Client: An aspartate on my target, an ArsR/SmtB family transcription factor from Ensifer, sits where a helix gives way to a loop. How does my antibody Fv meet it?

The target sequence is: MIENEIFRALADPTRRAIFEKLADGSMNASALREGMDISQPAMSQHISVLRSAGLVKEQRQGRFVNYEVDPDGLAQVALWLAKYRAYWPARIEALKILLKDMDQ

The starting Fv is: VH: EVQLVESGGGLVKPGGSLKLSCAASGFEESNPQMSWVRQTPEKRLELVAHIGRLGISTYYPDTVKGRFTISRDNAKNTLYLQMSSLKSEDTAMYYCTRTRSGGQAIKYWGQGTTLTVSS VL: DIVMTQSHKFMSTSVGDRVSITCKASQDVDGGLAWYQQRPGQSPKLLIYSADLRATGVPDRFTGSGSGTDFTFTISSVQAEDLAVYYCQQHDSLYGTFGGGTKLEIK

Folding the sequences together gives this model.
């Protein structure tokens, strides 16, 4: 149900690119548009869709507005993926063990 | 306590190369956005490289694009600046920096490391 | 690139005076502006971000104002320790360009 909204939001290549930029660091709308050939109204609409899906949140700092990934947004996708662990490649399980050792 | 400690500065001839390192510690947030900012002998400040928290996005001004490469090793909490084709105008104090949580303003500055490019 | 201009390279003042330093952007940066203080022999220190928000631990005598292209940094009652160079920086883009700095001298 909620995962349907997330998958629909991320099906658009432009919205995936915006999300990936924000995962790499919070940004205002002007910074997000750098290197993208889209208008300010189109960017605003894409951000609105990502916010409505719970993937992105707005932070106001006076007149300055930043956006960042909402950490709770991807949790629903992670829970959905966890339901299907039986189909995960063995290499992903080996990577989990390796990452656990690196945290030491 | 937040610490940013730069190293690797020195004297280099024009056309040479040098790699700067920055060790980061004391931050509660892992993998912050980071930058290198230089200050020239004339006291002008210039952001010369920016890198996102995952190392996916990098940005350079035209003055250094193609000559400088920013990178990071998140497992070691270390930031790097590889500099090549160095020019006399690259002579500066190089600061490792990190933004405020949730913003782009630079909250944390190291003490800097000096690069001198001279014959 | 967004050019940030601080029209006064030097300013002289006295303890207790009010002083204002200006910064002009070549294009609209809205409220994406920061002010830094650099005392002699020290690294820059963030004082103001987003045009008018004080960073943690910054005294109330330091204020910022403005939006769009015209910004002002004000010290309401100058102290002897305020001898420094003050820089503006736009943070509306990832290139984060700086002004040329204004050196405040205390008589």
């Amino acid at each position: 149900m909620i995962e349907n909204e997330i998958f629909r939001a991320l099906a658009d290549p432009t919205r995936r690119a915006i999300f990936e930029k924000l995962a790499d660091g919070s940004m205002n709308a002007s910074a997000l548009r750098e290197g993208m050939d889209i208008s300010q109204p189109a960017m605003s609409q894409h951000i609105s869709v990502l916010r409505s899906a719970g993937l992105v949140k707005e932070q106001r700092q006076g007149r300055f507005v930043n956006y960042e990934v909402d950490p709770d947004g991807l949790a629903q996708v992670a829970l959905w993926l966890a339901k299907y662990r039986a189909y995960w490649p063995a290499r992903i399980e080996a990577l989990k063990i390796l990452l656990k050792d690196m945290d030491q | 306590e937040v610490q940013l400690v730069e190293s690797g500065g020195g004297l280099v001839k024009p056309g040479g190369s040098l790699k700067l390192s920055c060790a980061a510690s004391g931050f509660e947030e892992s993998n912050p956005q980071m930058s290198w900012v230089r200050q020239t002998p004339e006291k002008r400040l210039e952001l010369v490289a920016h890198i996102g928290r995952l190392g996916i996005s990098t940005y350079y001004p035209d003055t250094v694009k193609g000559r400088f490469t920013i990178s990071r090793d998140n497992a070691k909490n270390t930031l790097y600046l590889q500099m090549s084709s160095l020019k006399s105008e690259d002579t500066a104090m190089y600061y490792c920096t990190r933004t405020r949580s949730g913003g782009q303003a630079i909250k944390y500055w190291g003490q800097g490391t000096t690069l001198t490019v001279s014959s | 690139d967004i050019v940030m201009t601080q029209s006064h390279k030097f300013m002289s003042t006295s303890v207790g005076d009010r002083v204002s330093i200006t910064c002009k952007a070549s294009q609209d940066v809205d409220g994406g502006l920061a002010w830094y203080q650099q005392r002699p022999g020290q690294s820059p220190k963030l004082l103001i971000y987003s045009a008018d928000l004080r960073a943690t631990g910054v005294p109330d005598r330091f204020t910022g104002s403005g939006s769009g292209t015209d910004f002002t940094f004000t010290i309401s009652s100058v102290q002897a320790e305020d001898l420094a160079v003050y820089y503006c920086q736009q943070h509306d883009s990832l290139y984060g360009t700086f002004g040329g700095g204004t050196k405040l001298e205390i008589k």

Consultant: All structures and binding effects here are computed rather than measured. Numbering each chain sequentially, that residue is Asp24, and heavy residues 53 to 57 in CDR-H2 cradle it with backbone hydrogen bonds. CDR-H3 and the light chain cover the neighbouring loops and strands. Each mutant is compared with the template, meaning the best design so far.

Client: What does light aspartate 92 to phenylalanine do?

Consultant: This CDR-L3 aspartate hydrogen-bonds to the target's Asn28 and Ser30. Predicted affinity decreases. The ring rests against Ser30 and the backbone still holds Asn28, but the new packing apparently does not repay the two lost side-chain bonds.

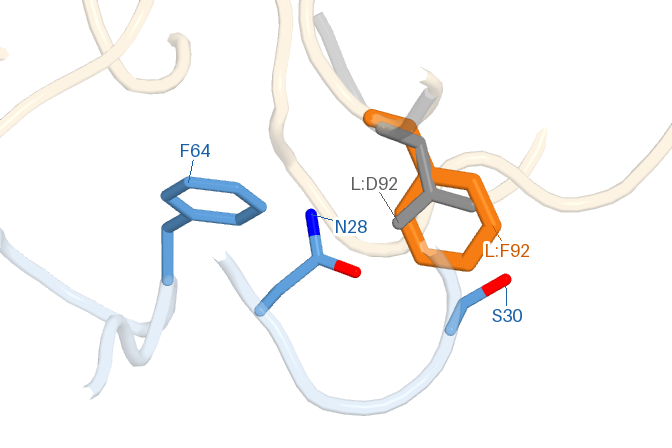
Light aspartate 92 to phenylalanine near target Asn28, Ser30 and Phe64, with the old side chain gray, the new orange and target residues blue. The close-ups each come from a single predicted structure, whose polar contacts are dashed; the text follows the consensus of the predictions, so the two can differ.

Client: And heavy glutamine 104 to serine?

Consultant: Gln104, in CDR-H3, hydrogen-bonds to target Asn28. The mutant is a poorer predicted binder. Serine instead touches Phe64 and bonds to Asn66, so a short polar side chain seems a poor trade here.

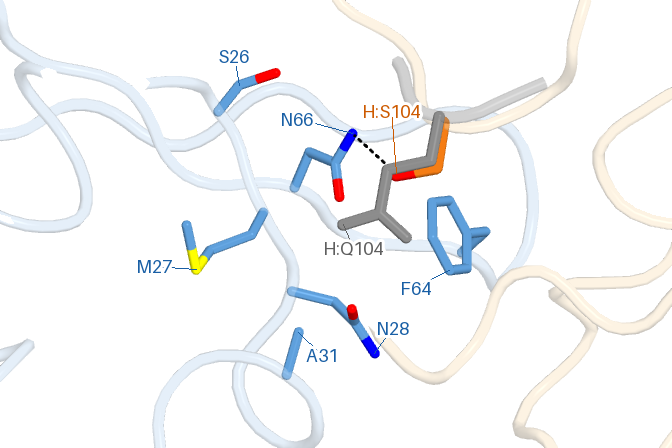
Heavy glutamine 104 to serine among target Met27, Asn28, Phe64 and Asn66.

Client: What about heavy glutamine 104 to leucine?

Consultant: The same bond to Asn28 is at stake. Predicted binding is much stronger, and this becomes the template. Leucine packs against target Met27, and a compact hydrocarbon probably suits that greasy side chain. New contacts also join heavy Gly103 to target Ser26, light Tyr49 to Gln61 and the light Leu94 backbone to Glu34, while heavy Gly102 releases Asn66.

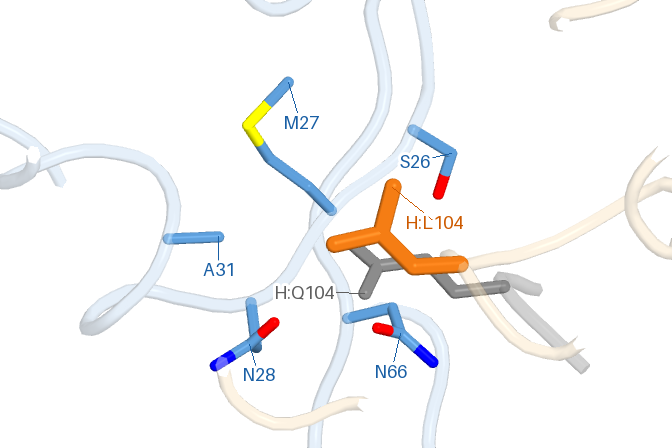
Heavy glutamine 104 to leucine beside target Ser26, Met27 and Asn28.

Client: Next door, heavy glycine 103 to asparagine?

Consultant: The glycine's backbone bonds to target Ser26. Predicted affinity decreases with this edit. Asparagine bonds to Gln61 instead, and heavy Leu104 loses Met27, suggesting that a side chain here shifts the loop.

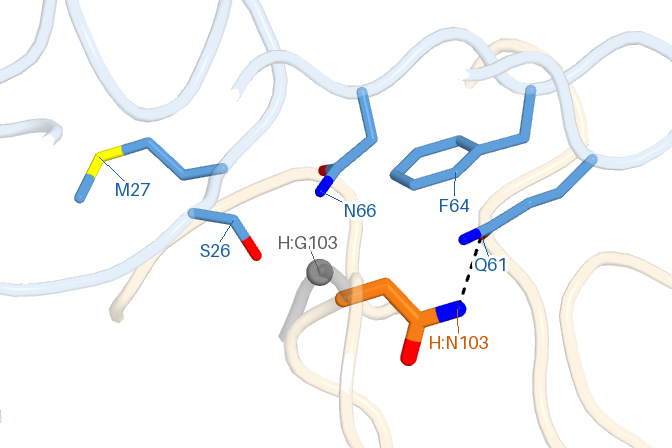
Heavy glycine 103 to asparagine near target Ser26, Met27 and Gln61.

Client: How does heavy serine 30 to glutamate fare?

Consultant: This CDR-H1 serine has no lasting contact with the target. Predicted binding is about the same, so the template stays. Glutamate finds no partner either, which probably explains the indifference.

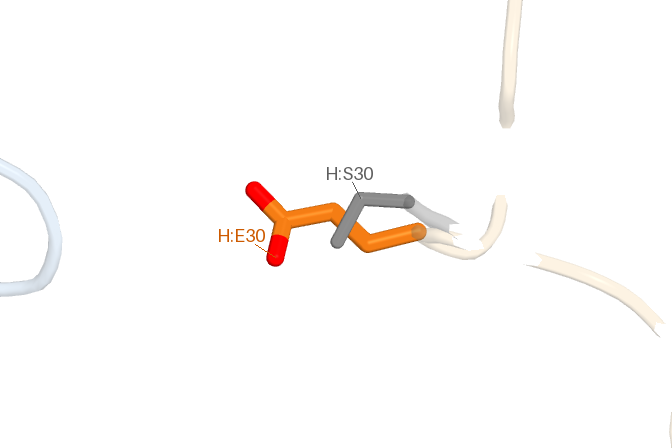
Heavy serine 30 to glutamate, with no target residue close enough to draw.

Client: Suppose we pair heavy glutamine 33 to glutamate with heavy serine 57 to aspartate?

Consultant: Gln33 lies against target Gly25 and bonds to the Ser26 backbone, while Ser57 bonds to Asp24 through both backbone and side chain. Predicted affinity decreases sharply. The Fv cannot be placed reliably, so there are no new contacts to read. Two added negative charges near Asp24 plausibly repel it, though neither edit is isolated.

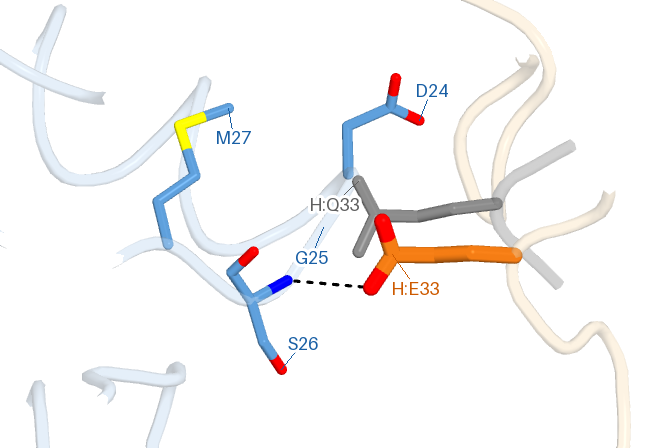
Heavy glutamine 33 to glutamate near target Asp24, Gly25 and Ser26.

Client: And heavy arginine 53 to phenylalanine with light tyrosine 95 to arginine?

Consultant: Arg53 leans on target Asp24 and binds it through the backbone; Tyr95, in CDR-L3, only grazes Glu34. This is a better predicted binder, and both edits enter the template. Phe53 keeps the backbone bonds, and Arg95 forms a salt bridge with Glu34. Heavy Leu54 also gains target Ala23, and light Asp30 pairs with Arg63. The charge pairing may help, but the credit cannot be divided between the edits.

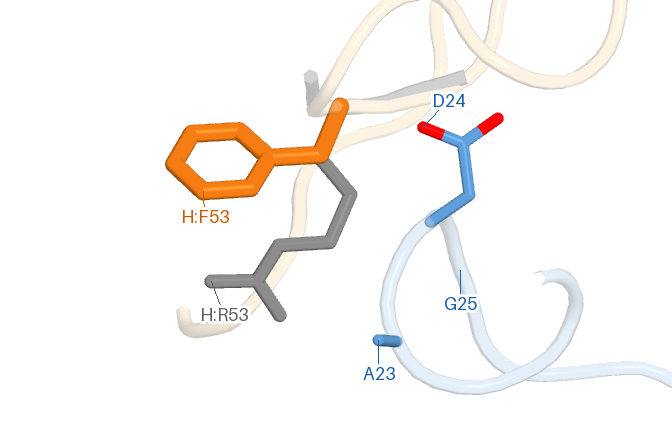
Heavy arginine 53 to phenylalanine beside target Ala23, Asp24 and Gly25.

Client: What of heavy isoleucine 56 to valine plus heavy leucine 104 to tyrosine?

Consultant: Ile56 packs against target Glu20 and Asp24, and Leu104 against Met27. Predicted binding is far weaker. Valine keeps only the backbone bond to Asp24. Tyrosine reaches Met27 and Ala31, while light Asp30 loses Arg63 and Phe64. Lost packing at 56, excess bulk at 104, or both could be responsible.

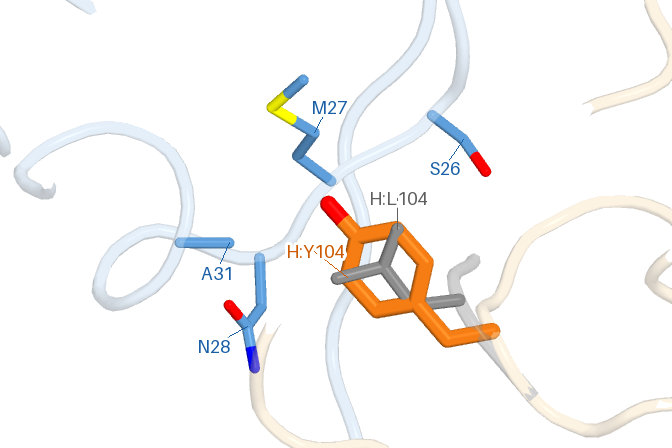
Heavy leucine 104 to tyrosine near target Met27, Asn28 and Ala31.

Client: Then heavy phenylalanine 53 to leucine with heavy leucine 104 to phenylalanine?

Consultant: Phe53 holds target Asp24 through its backbone, and Leu104 sits on Met27. The result is a much poorer predicted binder. Leu53 keeps those bonds and adds packing on Asp24. Phe104 reaches Ala31 as tyrosine does, and light Asp30 again loses both partners. The repetition suggests that a ring at 104 displaces the light chain, although both rings come with another edit.

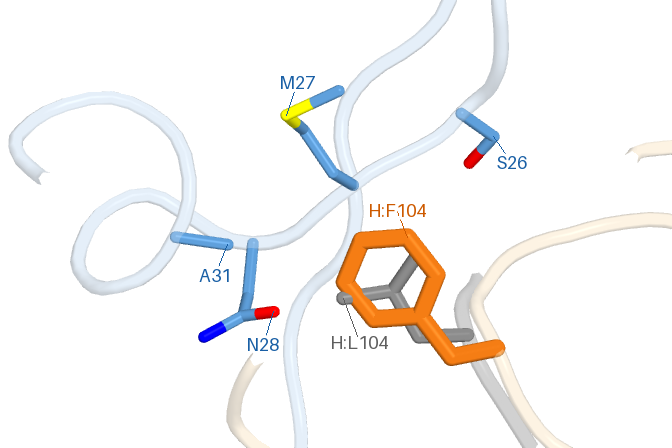
Heavy leucine 104 to phenylalanine near target Met27, Asn28 and Ala31.

Client: How about light aspartate 92 to tyrosine?

Consultant: In this template, Asp92 bonds to target Asn28 and, backbone to backbone, to Ala31. Predicted affinity is essentially unchanged, and aspartate stays. Tyrosine keeps the backbone bond to Asn28 and packs against Ser30 and Phe64, perhaps offsetting the lost polar contacts. Unlike the earlier phenylalanine, it has no bond to Ser30 to give up.

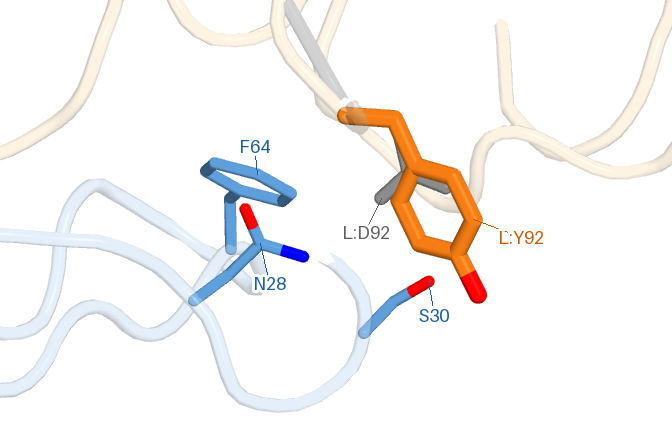
Light aspartate 92 to tyrosine beside target Asn28, Ser30 and Phe64.

Client: What happens with heavy glycine 103 to alanine?

Consultant: Its backbone still bonds to target Ser26 in the template. Predicted affinity decreases steeply. Alanine only brushes Ser26 and Asn66. As with asparagine, heavy Leu104 loses Met27 and light Tyr49 loses Gln61, so the loop probably needs glycine's small size or backbone freedom.

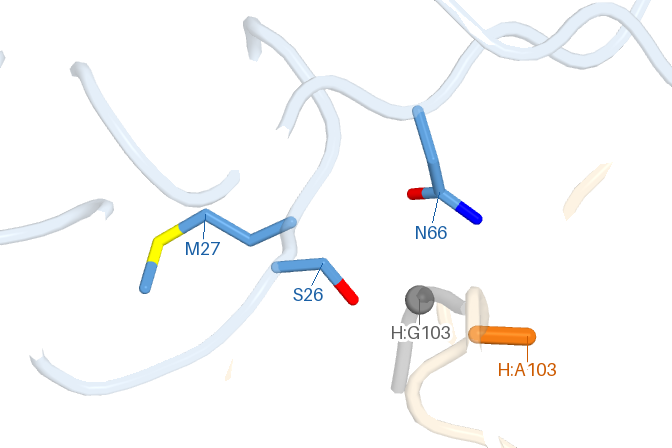
Heavy glycine 103 to alanine near target Ser26, Met27 and Asn66.

Client: And heavy leucine 54 to isoleucine alongside light leucine 94 to glycine?

Consultant: Leu54 touches target Ala23 and bonds to Asp24 by its backbone, while the Leu94 backbone bonds to Glu34. Predicted binding is much weaker. Both replacements keep those contacts, so the local picture does not explain it. Elsewhere, packing on Asp24, Gln61 and Phe64 thins, possibly because a loop changes shape.

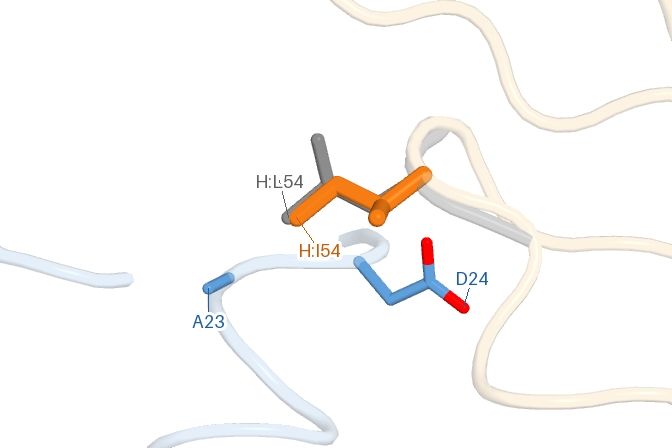
Heavy leucine 54 to isoleucine beside target Ala23 and Asp24.

Client: What about heavy serine 57 to tyrosine with light histidine 91 to proline?

Consultant: Ser57 now gives target Asp24 a backbone bond, and His91, in CDR-L3, packs against Phe64. Together the edits make a far poorer predicted binder. Tyrosine spreads over Glu20, Lys21 and Asp24, but proline leaves Phe64, and light Asp30 loses Phe64 and Arg63. That disturbance could outweigh the added packing, though either edit may be at fault.

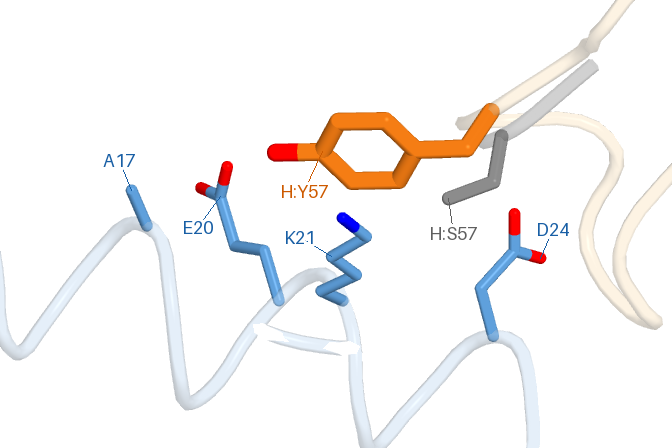
Heavy serine 57 to tyrosine near target Glu20, Lys21 and Asp24.

Client: And light tyrosine 49 to tryptophan with light leucine 94 to tyrosine?

Consultant: Tyr49, a framework residue, rests on target Gln61, and Leu94 has its backbone bond to Glu34. Predicted affinity decreases greatly. Tryptophan still touches Gln61, but heavy Gly102 and light Ser50 lose their hydrogen bonds to it. Tyr94 only skims Ala31 and Glu34. Either larger ring might crowd its neighbours.

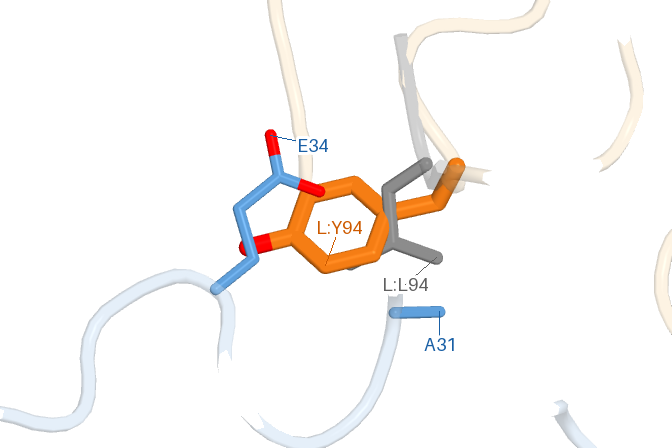
Light leucine 94 to tyrosine near target Ala31 and Glu34.

Client: What does light histidine 91 to tyrosine do?

Consultant: The histidine lies against target Phe64. Predicted binding is weaker. Tyrosine keeps that contact, yet light Asp30 loses Arg63 and Phe64, and light Asp52 takes over the salt bridge. The proline mutant shows the same switch, so histidine may help position the light chain.

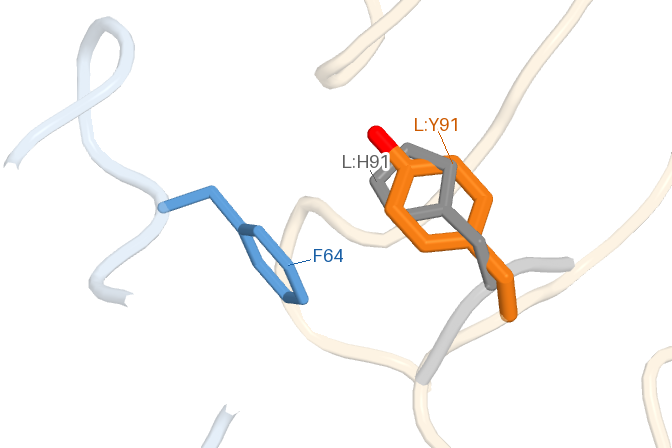
Light histidine 91 to tyrosine beside target Phe64.

Client: Which design comes out best overall?

Consultant: The one carrying heavy glutamine 104 to leucine, heavy arginine 53 to phenylalanine and light tyrosine 95 to arginine. Its predicted binding is far stronger than the starting Fv's, and its interface is modelled with confidence.

Its sequence is: VH: EVQLVESGGGLVKPGGSLKLSCAASGFEESNPQMSWVRQTPEKRLELVAHIGFLGISTYYPDTVKGRFTISRDNAKNTLYLQMSSLKSEDTAMYYCTRTRSGGLAIKYWGQGTTLTVSS VL: DIVMTQSHKFMSTSVGDRVSITCKASQDVDGGLAWYQQRPGQSPKLLIYSADLRATGVPDRFTGSGSGTDFTFTISSVQAEDLAVYYCQQHDSLRGTFGGGTKLEIK

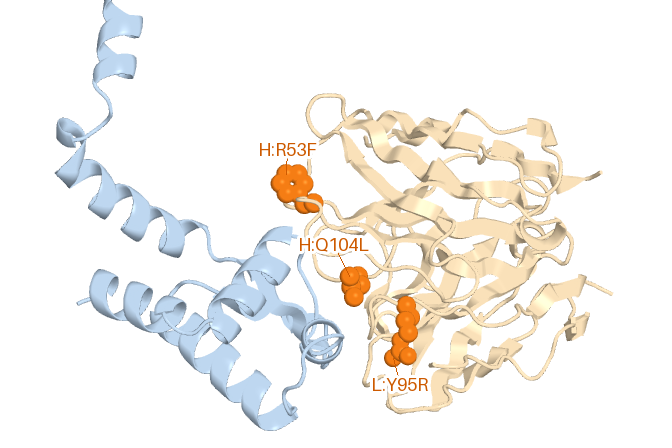
The final complex, target pale blue and binder pale orange, with side chains that differ from the start as orange spheres.

Client: So what does this target want from a binder?

Consultant: The predictions favor a cradle of backbone hydrogen bonds from heavy 53 to 57 around target Asp24, with hydrophobic side chains at 54 and 56 against Ala23 and Glu20, and heavy Gln33 beside Gly25 and Ser26. The clearest preferences are leucine at heavy 104, against target Met27, and glycine at heavy 103, bonding to Ser26.

On the light chain, they favor His91 against target Phe64 and keep Tyr49 and Ser50 around Gln61. The best design also pairs light Asp30 with target Arg63 and light Arg95 with Glu34, though that arginine is only judged together with heavy Phe53. Light 92 accepts aspartate or tyrosine, and heavy 30 serine or glutamate.

The predictions argue against a side chain at heavy 103, serine at heavy 104 and tyrosine at light 91. On the less certain evidence of paired edits, they also discourage rings at heavy 104, replacing light Leu94 and adding negative charge near target Asp24.